The target was a cupin 2 conserved barrel domain-containing protein, or possibly one domain of it, and the binder was a 125-residue nanobody.

Target sequence: MMKVEPKQFGKLNGSLYSFEEVGDTLPMHDHSEGGVHVTFILSGSFRIHGGGWEMVSKAGAFIDWEPGQFHEFIALEPNSRCLNVLKNVLPIVEPFPPGA

Starting nanobody: DVQLVESGGGLVNPGGSLRLSCAASGRTFGINAMGWFRQAPGKEREFVVAILRNGDIIDAVSLEGRFTISRDNAKNTVYLQINSLRPEDTAVYYCASARRSSVLAALRPDGYDYWGQGTLVTVSS

Co-folded model of the target and the binder:
Amino acid sequence: MMKVEPKQFGKLNGSLYSFEEVGDTLPMHDHSEGGVHVTFILSGSFRIHGGGWEMVSKAGAFIDWEPGQFHEFIALEPNSRCLNVLKNVLPIVEPFPPGA
Amino acid sequence: DVQLVESGGGLVNPGGSLRLSCAASGRTFGINAMGWFRQAPGKEREFVVAILRNGDIIDAVSLEGRFTISRDNAKNTVYLQINSLRPEDTAVYYCASARRSSVLAALRPDGYDYWGQGTLVTVSS
Repeated sequence: MMKVEPKQFGKLNGSLYSFEEVGDTLPMHDHSEGGVHVTFILSGSFRIHGGGWEMVSKAGAFIDWEPGQFHEFIALEPNSRCLNVLKNVLPIVEPFPPGA
Repeated sequence: DVQLVESGGGLVNPGGSLRLSCAASGRTFGINAMGWFRQAPGKEREFVVAILRNGDIIDAVSLEGRFTISRDNAKNTVYLQINSLRPEDTAVYYCASARRSSVLAALRPDGYDYWGQGTLVTVSS
């Protein structure tokens, strides 16, 4: 069974996904509505599918998603967990130049 | 600066196997992803497989598991094992390296900073 727990990190919102059993799935979805997020693999491992690609990712990895990229997570170990954190959608700029 | 040199291409029969090599030199400590792409005549460069610094491997599903990447960190070399070769696998195969460790950038040619010259694989019909 897959569970979702909302999490809050200051002004950033996220969701902790807990996958109890092998094969528990976060179904294929995307973030085409302009929200972007990063997924941190906290424990266990996952098979991850996208449009025409796949990978296996284990605890310690993170994945930086772009809008419109379909993906699906399938737990490969019991009690696998990942954390999604919604990113600010502002353009990426350096706060100030190096050496300033 | 990273220099990439592919080798191992050639003419093979359908159903055969071939191993390609890509040796990296120069500022190799900055390599965070290496990937293989291919380009058949009249087609765009196509993603084949990539390996990230942490060892995670990203596969193209359409290639049905016939393409396997491996890495020898001591030699700064990646390999592409191609099995069950088909005439449609005829292409120039390119090795590429990236300074970024981004899963999604590894899927696209514009995510890579350095490219080899390519090695031709021809599968006879």

The site centred on target strand residues W53 to S57 and A61 to W65, with loop residues G52, E66 and Q69. The nanobody met it with CDR2, CDR3 and framework residue V61. Numbering was sequential along each chain and followed no antibody scheme.

All structures and binding outcomes here came from computation, not experiment. Each design was built on and compared with the baseline, the best design up to that point.

## Design 1: L107H

Binder L107, in CDR3, rested against target W53. The predicted effect of L107H was negative. Histidine kept the contact, but its polar ring probably suited the tryptophan surface less well than leucine.

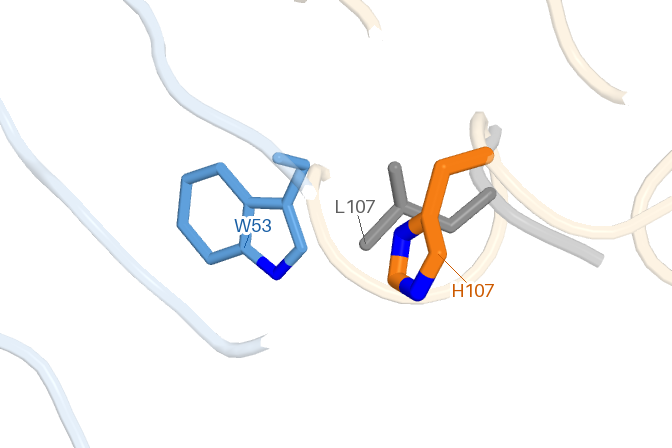
L107H beside target W53, with the old side chain gray, the new one orange and the target blue. Each close-up shows one of several predicted models, with close polar atoms joined by dashes; the text goes by what most predictions agree on, which may be fewer bonds.

## Design 2: D56E

In CDR2, D56 lay against target M55 and S57 and hydrogen-bonded to S57. D56E was superior by the score and became the baseline. Glutamate preserved the bond and packed against target M55 and A61, while binder V103 exchanged target I63 for Q69. The extra methylene plausibly let the carboxylate sit more comfortably.

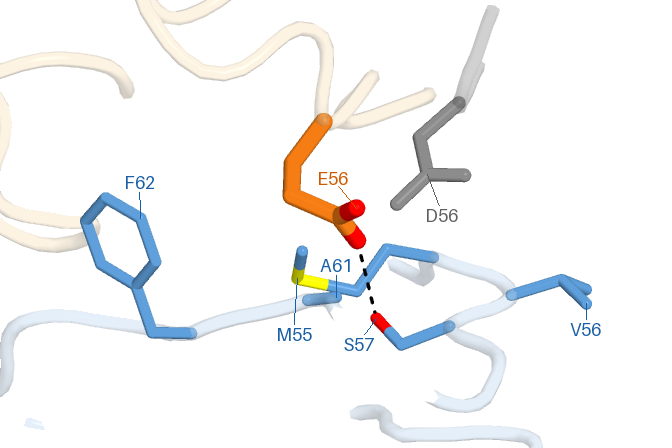
D56E with target M55, S57 and A61.

## Design 3: N54I and L107S

CDR2 residue N54 touched target F62 and hydrogen-bonded to its backbone, while binder L107 covered target W53. The predicted effect of this pair was strongly negative, and no reliable binding arrangement emerged. Isoleucine cannot form a side-chain hydrogen bond and serine offers little nonpolar surface, so either could have been responsible.

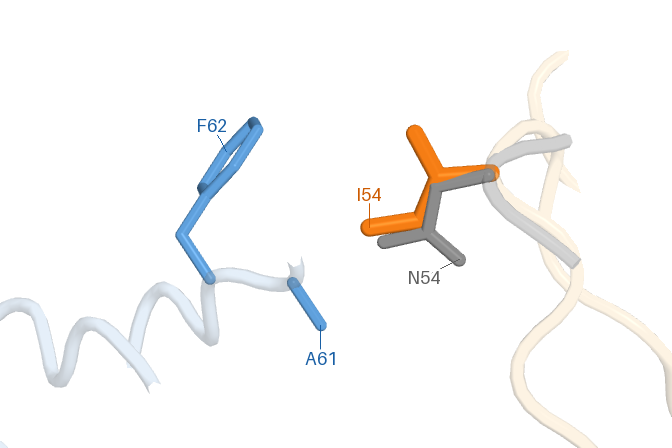
N54I with target A61 and F62.

## Design 4: N54Q and S102H

N54Q lengthened the amide bonded to target F62. S102H replaced a CDR3 serine that contacted target D64 and E66 and hydrogen-bonded to E66. The design was inferior by the score. Q54 only grazed target G60 and A61, H102 bonded to the target D64 backbone instead of E66, and binder E56 lost its bond to target S57. One new hydrogen bond apparently did not offset these losses.

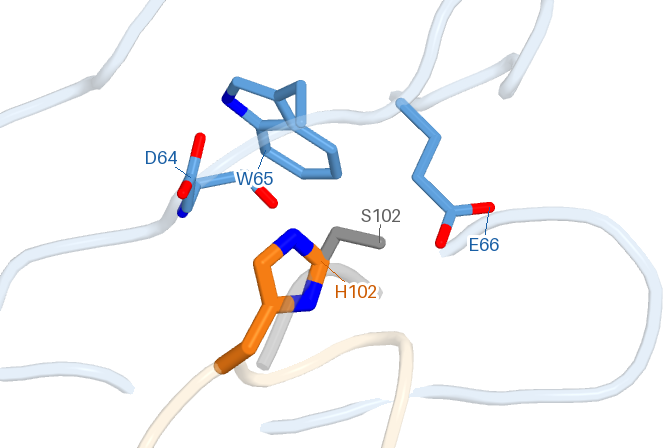
S102H with target D64, W65 and E66.

## Design 5: R100S and L107N

In CDR3, R100 brushed target E66 and L107 leaned on target W53. Together, the mutations had a large negative predicted effect. S100 found no stable partner, while N107 remained against the tryptophan. Losing a positive charge near an acid and placing an amide on an aromatic surface may both have contributed.

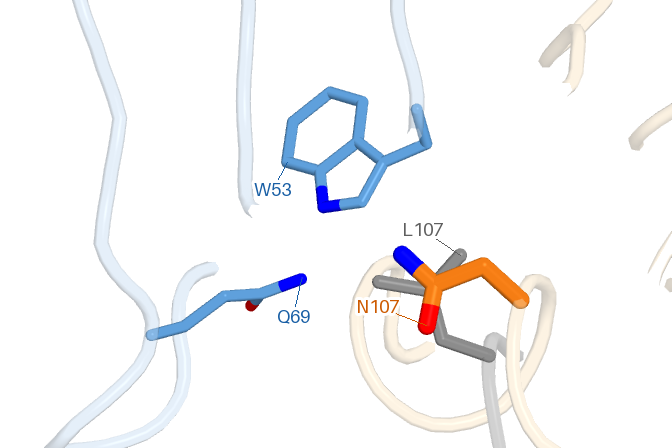
L107N with target W53 and Q69.

## Design 6: R100M

Here binder R100, with its marginal contact to target E66, was changed alone. R100M proved inferior by the score. Methionine made no lasting contact, and binder V103 lost touch with target Q69. Arginine may have supplied an attraction to the acidic target E66 that a neutral chain could not.

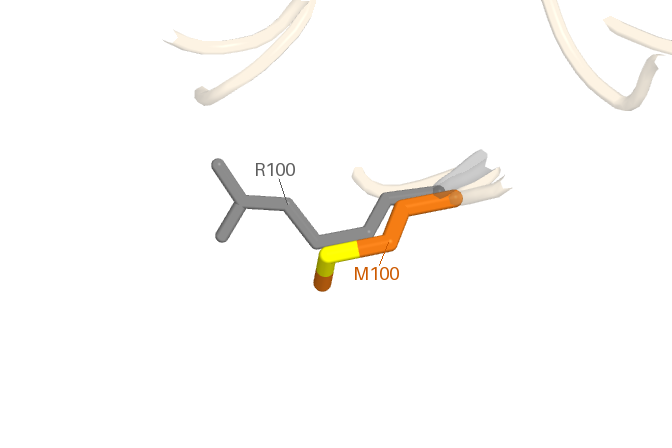
R100M, with the old binder laid onto the new pose and no target residue close enough to draw.

## Design 7: S101D

CDR3 residue S101 formed a hydrogen bond with target D64. For S101D, the predicted effect was negative. Aspartate made no persistent target contact, suggesting that the cost came from replacing a hydrogen-bond donor with an acid near another acid.

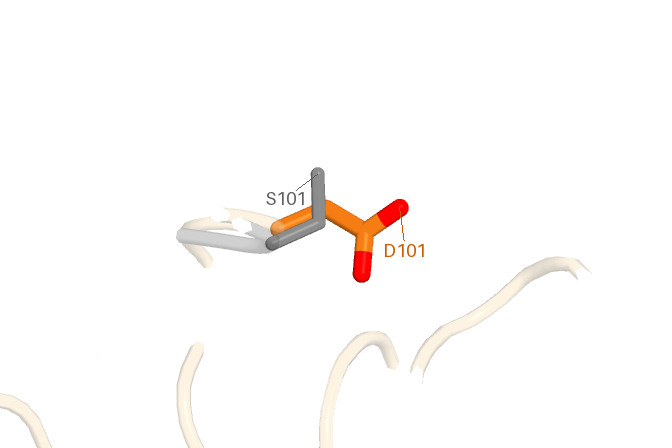
S101D, with the old binder laid onto the new pose and no target residue near enough to show.

## Design 8: D59E

D59, in CDR2, paired with target E54 through a backbone hydrogen bond. The score rated D59E inferior to the baseline. The pairing survived, but the longer side chain brought its negative charge close to target E54, probably causing repulsion.

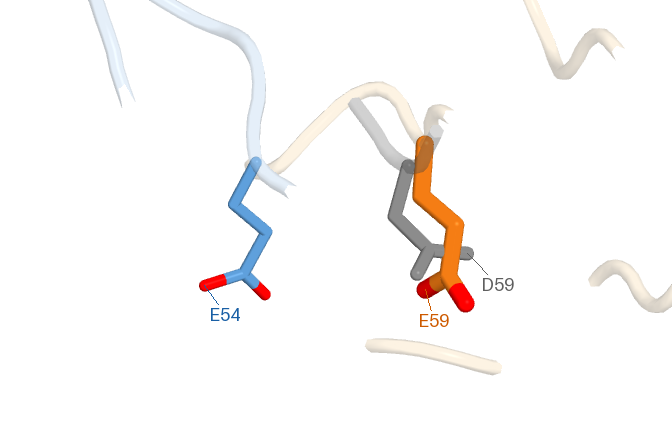
D59E beside target E54.

## Design 9: E56I

Binder E56 packed against target M55 and A61 and hydrogen-bonded to target S57. E56I had a strongly negative predicted effect. Isoleucine retained both packing contacts but lost the bond, implying that nonpolar contact alone was insufficient here.

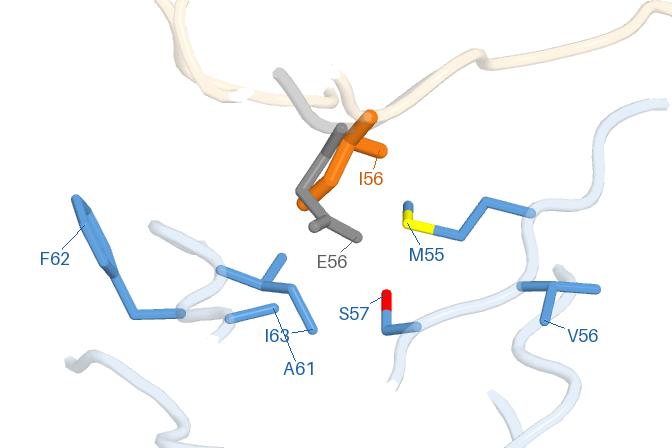
E56I with target M55, S57 and A61.

## Design 10: L104R

In the baseline, CDR3 residue L104 touched target E66 and Q69, and its backbone hydrogen-bonded to Q69. The predicted effect of L104R was positive, and it joined E56 in the baseline. Arginine kept both packing partners and bonded to the backbone of target P67 instead. This polar loop probably accommodated it better than leucine.

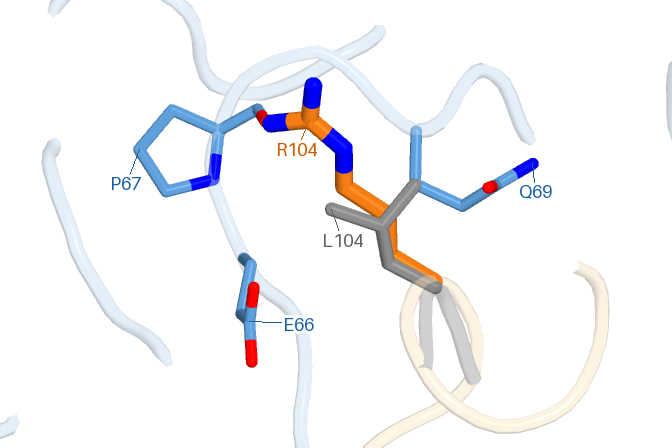
L104R with target E66, P67 and Q69.

## Design 11: E56D and V103I

E56D shortened the side chain bonded to target S57. V103I enlarged a CDR3 residue that contacted target W53, W65 and Q69 and paired with the target D64 backbone. This combination was far inferior by the score. D56 kept its bond but no longer reached target A61. I103 packed against target W53, M55, I63 and W65 without the backbone pairing, and binder N54 disengaged from target F62. These losses seemingly outweighed a new salt bridge between binder R104 and target E66.

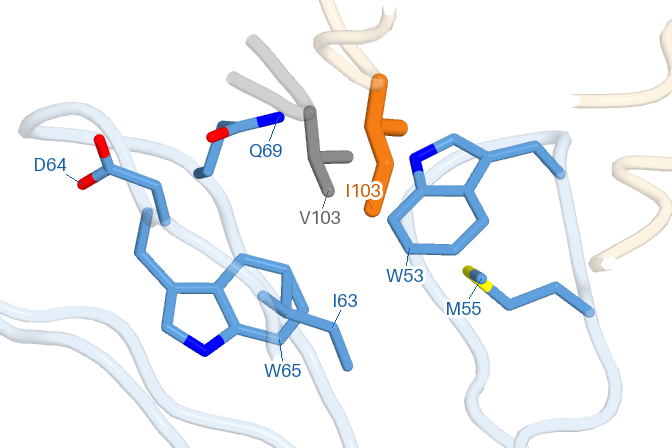
V103I among target W53, M55, I63 and W65.

## Design 12: E56D

E56D was next made alone, at the position touching target M55, S57 and A61. Its predicted effect was strongly negative. Aspartate still bonded to target S57 but lost A61, and binder N54 stopped packing against target F62. Glutamate's length therefore seemed important, and the preceding result could be explained without V103I.

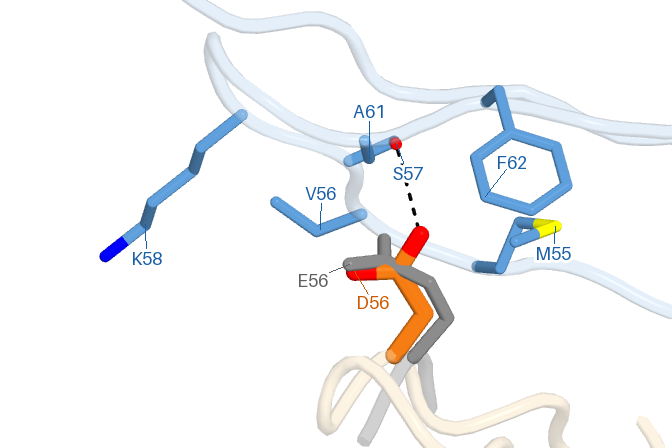
E56D with target M55, S57, A61 and F62.

## Design 13: N54L and R104L

Binder N54 was bonded to the backbone of target F62, and binder R104 to that of target P67. With leucine at both positions, the design was much inferior by the score. Both bonds disappeared, as did that between binder E56 and target S57. L54 touched target A61, L104 touched target W53, W65 and Q69, and binder R108 gained a salt bridge to target E66. These contacts apparently could not replace the hydrogen bonds.

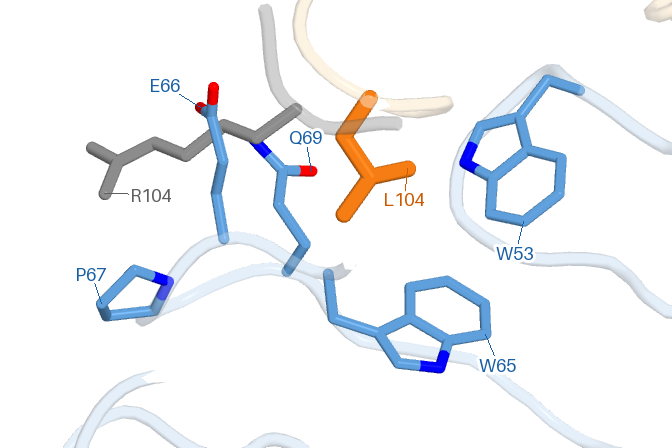
R104L with target W53, W65, P67 and Q69.

## Design 14: S102T and R104G

Binder S102 contacted target D64 and E66, hydrogen-bonding to the latter, while binder R104 lay along target E66 and Q69 and bonded to P67. The pair had a positive predicted effect, and both mutations entered the baseline. T102 kept the serine's contacts and added target W65, whereas G104 only skimmed the loop. Binder V103 gave up target Q69 for M55 and I63. The added methyl group or the room left by glycine may have seated CDR3 better, but neither mutation was tested alone.

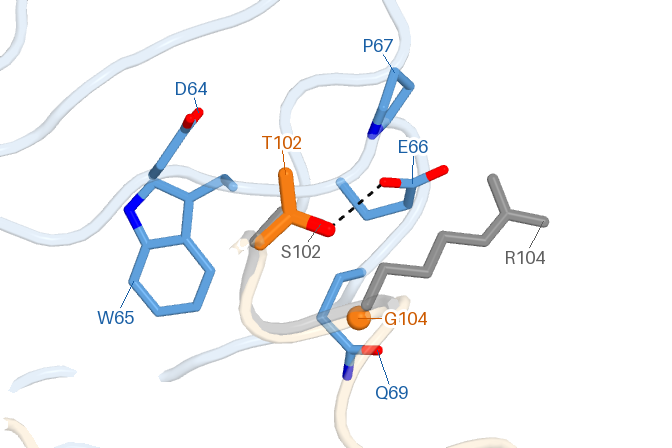
S102T and R104G with target D64, W65, E66, P67 and Q69.

## Design 15: N54M and V103R

Binder N54 held the target F62 backbone. Binder V103 sat among target W53, M55, I63 and W65 and paired with the D64 backbone. The double mutant was far inferior by the score, and its position on the target could not be modelled with confidence. Removing the amide, forcing a long charged chain into a hydrophobic patch, or both could explain this.

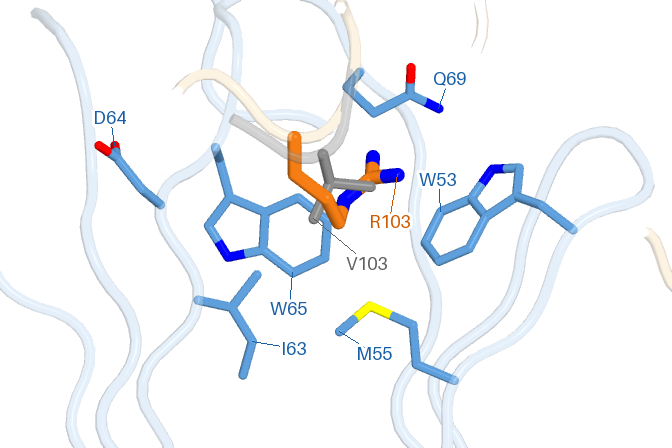
V103R laid onto the earlier design's pose, with target W53, M55, I63 and W65.

## Design 16: S101D

In this baseline, binder S101 made only a glancing contact with target D64. The predicted effect of S101D was roughly neutral. Aspartate touched the same residue just as lightly, and unlike in design 7, there was no hydrogen bond to lose.

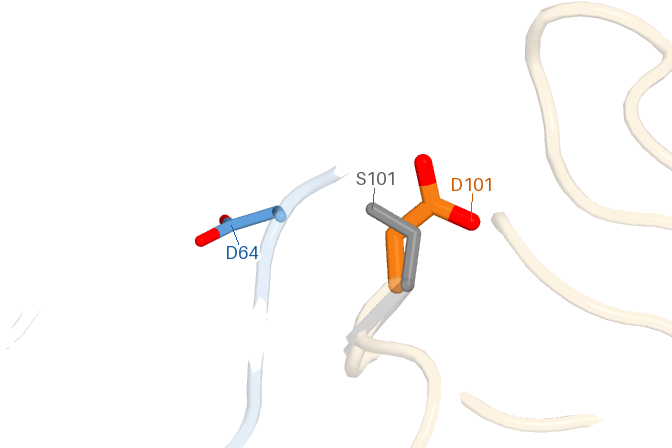
S101D beside target D64.

## Final design and target preferences

Design 14 was the best overall, carrying D56E, S102T and L104G, the last by way of arginine. It was far superior to the starting nanobody by the score, and its interface was predicted with confidence.

Final nanobody: DVQLVESGGGLVNPGGSLRLSCAASGRTFGINAMGWFRQAPGKEREFVVAILRNGEIIDAVSLEGRFTISRDNAKNTVYLQINSLRPEDTAVYYCASARRSTVGAALRPDGYDYWGQGTLVTVSS

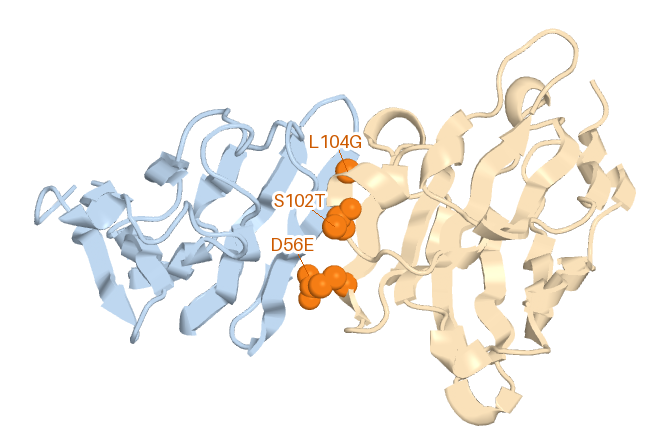
The final complex, with the target pale blue, the binder pale orange and side chains differing from the start as orange spheres.

The predictions favored nonpolar cover for the target's hydrophobic patch. Binder V103 met target W53, M55, I63 and W65, supported by binder I58 and L107. Binder D59, V61 and V103 also formed backbone hydrogen bonds with target E54, G52 and D64, respectively.

Around this patch, the predictions favored polar side chains of the right length. Glutamate at binder position 56 reached both target S57 and A61. Asparagine at binder position 54 bonded to the target F62 backbone, although its replacements were only tested alongside other mutations. Target E66 was met by a salt bridge from binder R100 and a hydrogen bond from binder T102. With that threonine present, binder position 104 needed no side chain.

The binder changes to avoid, by these predictions, were aspartate or isoleucine at 56, polar residues at 107, loss of arginine at 100 and a longer acid at 59. Aspartate at 101 was disfavored where it removed a hydrogen bond, and arginine at 103 remained suspect, though it was never tested alone.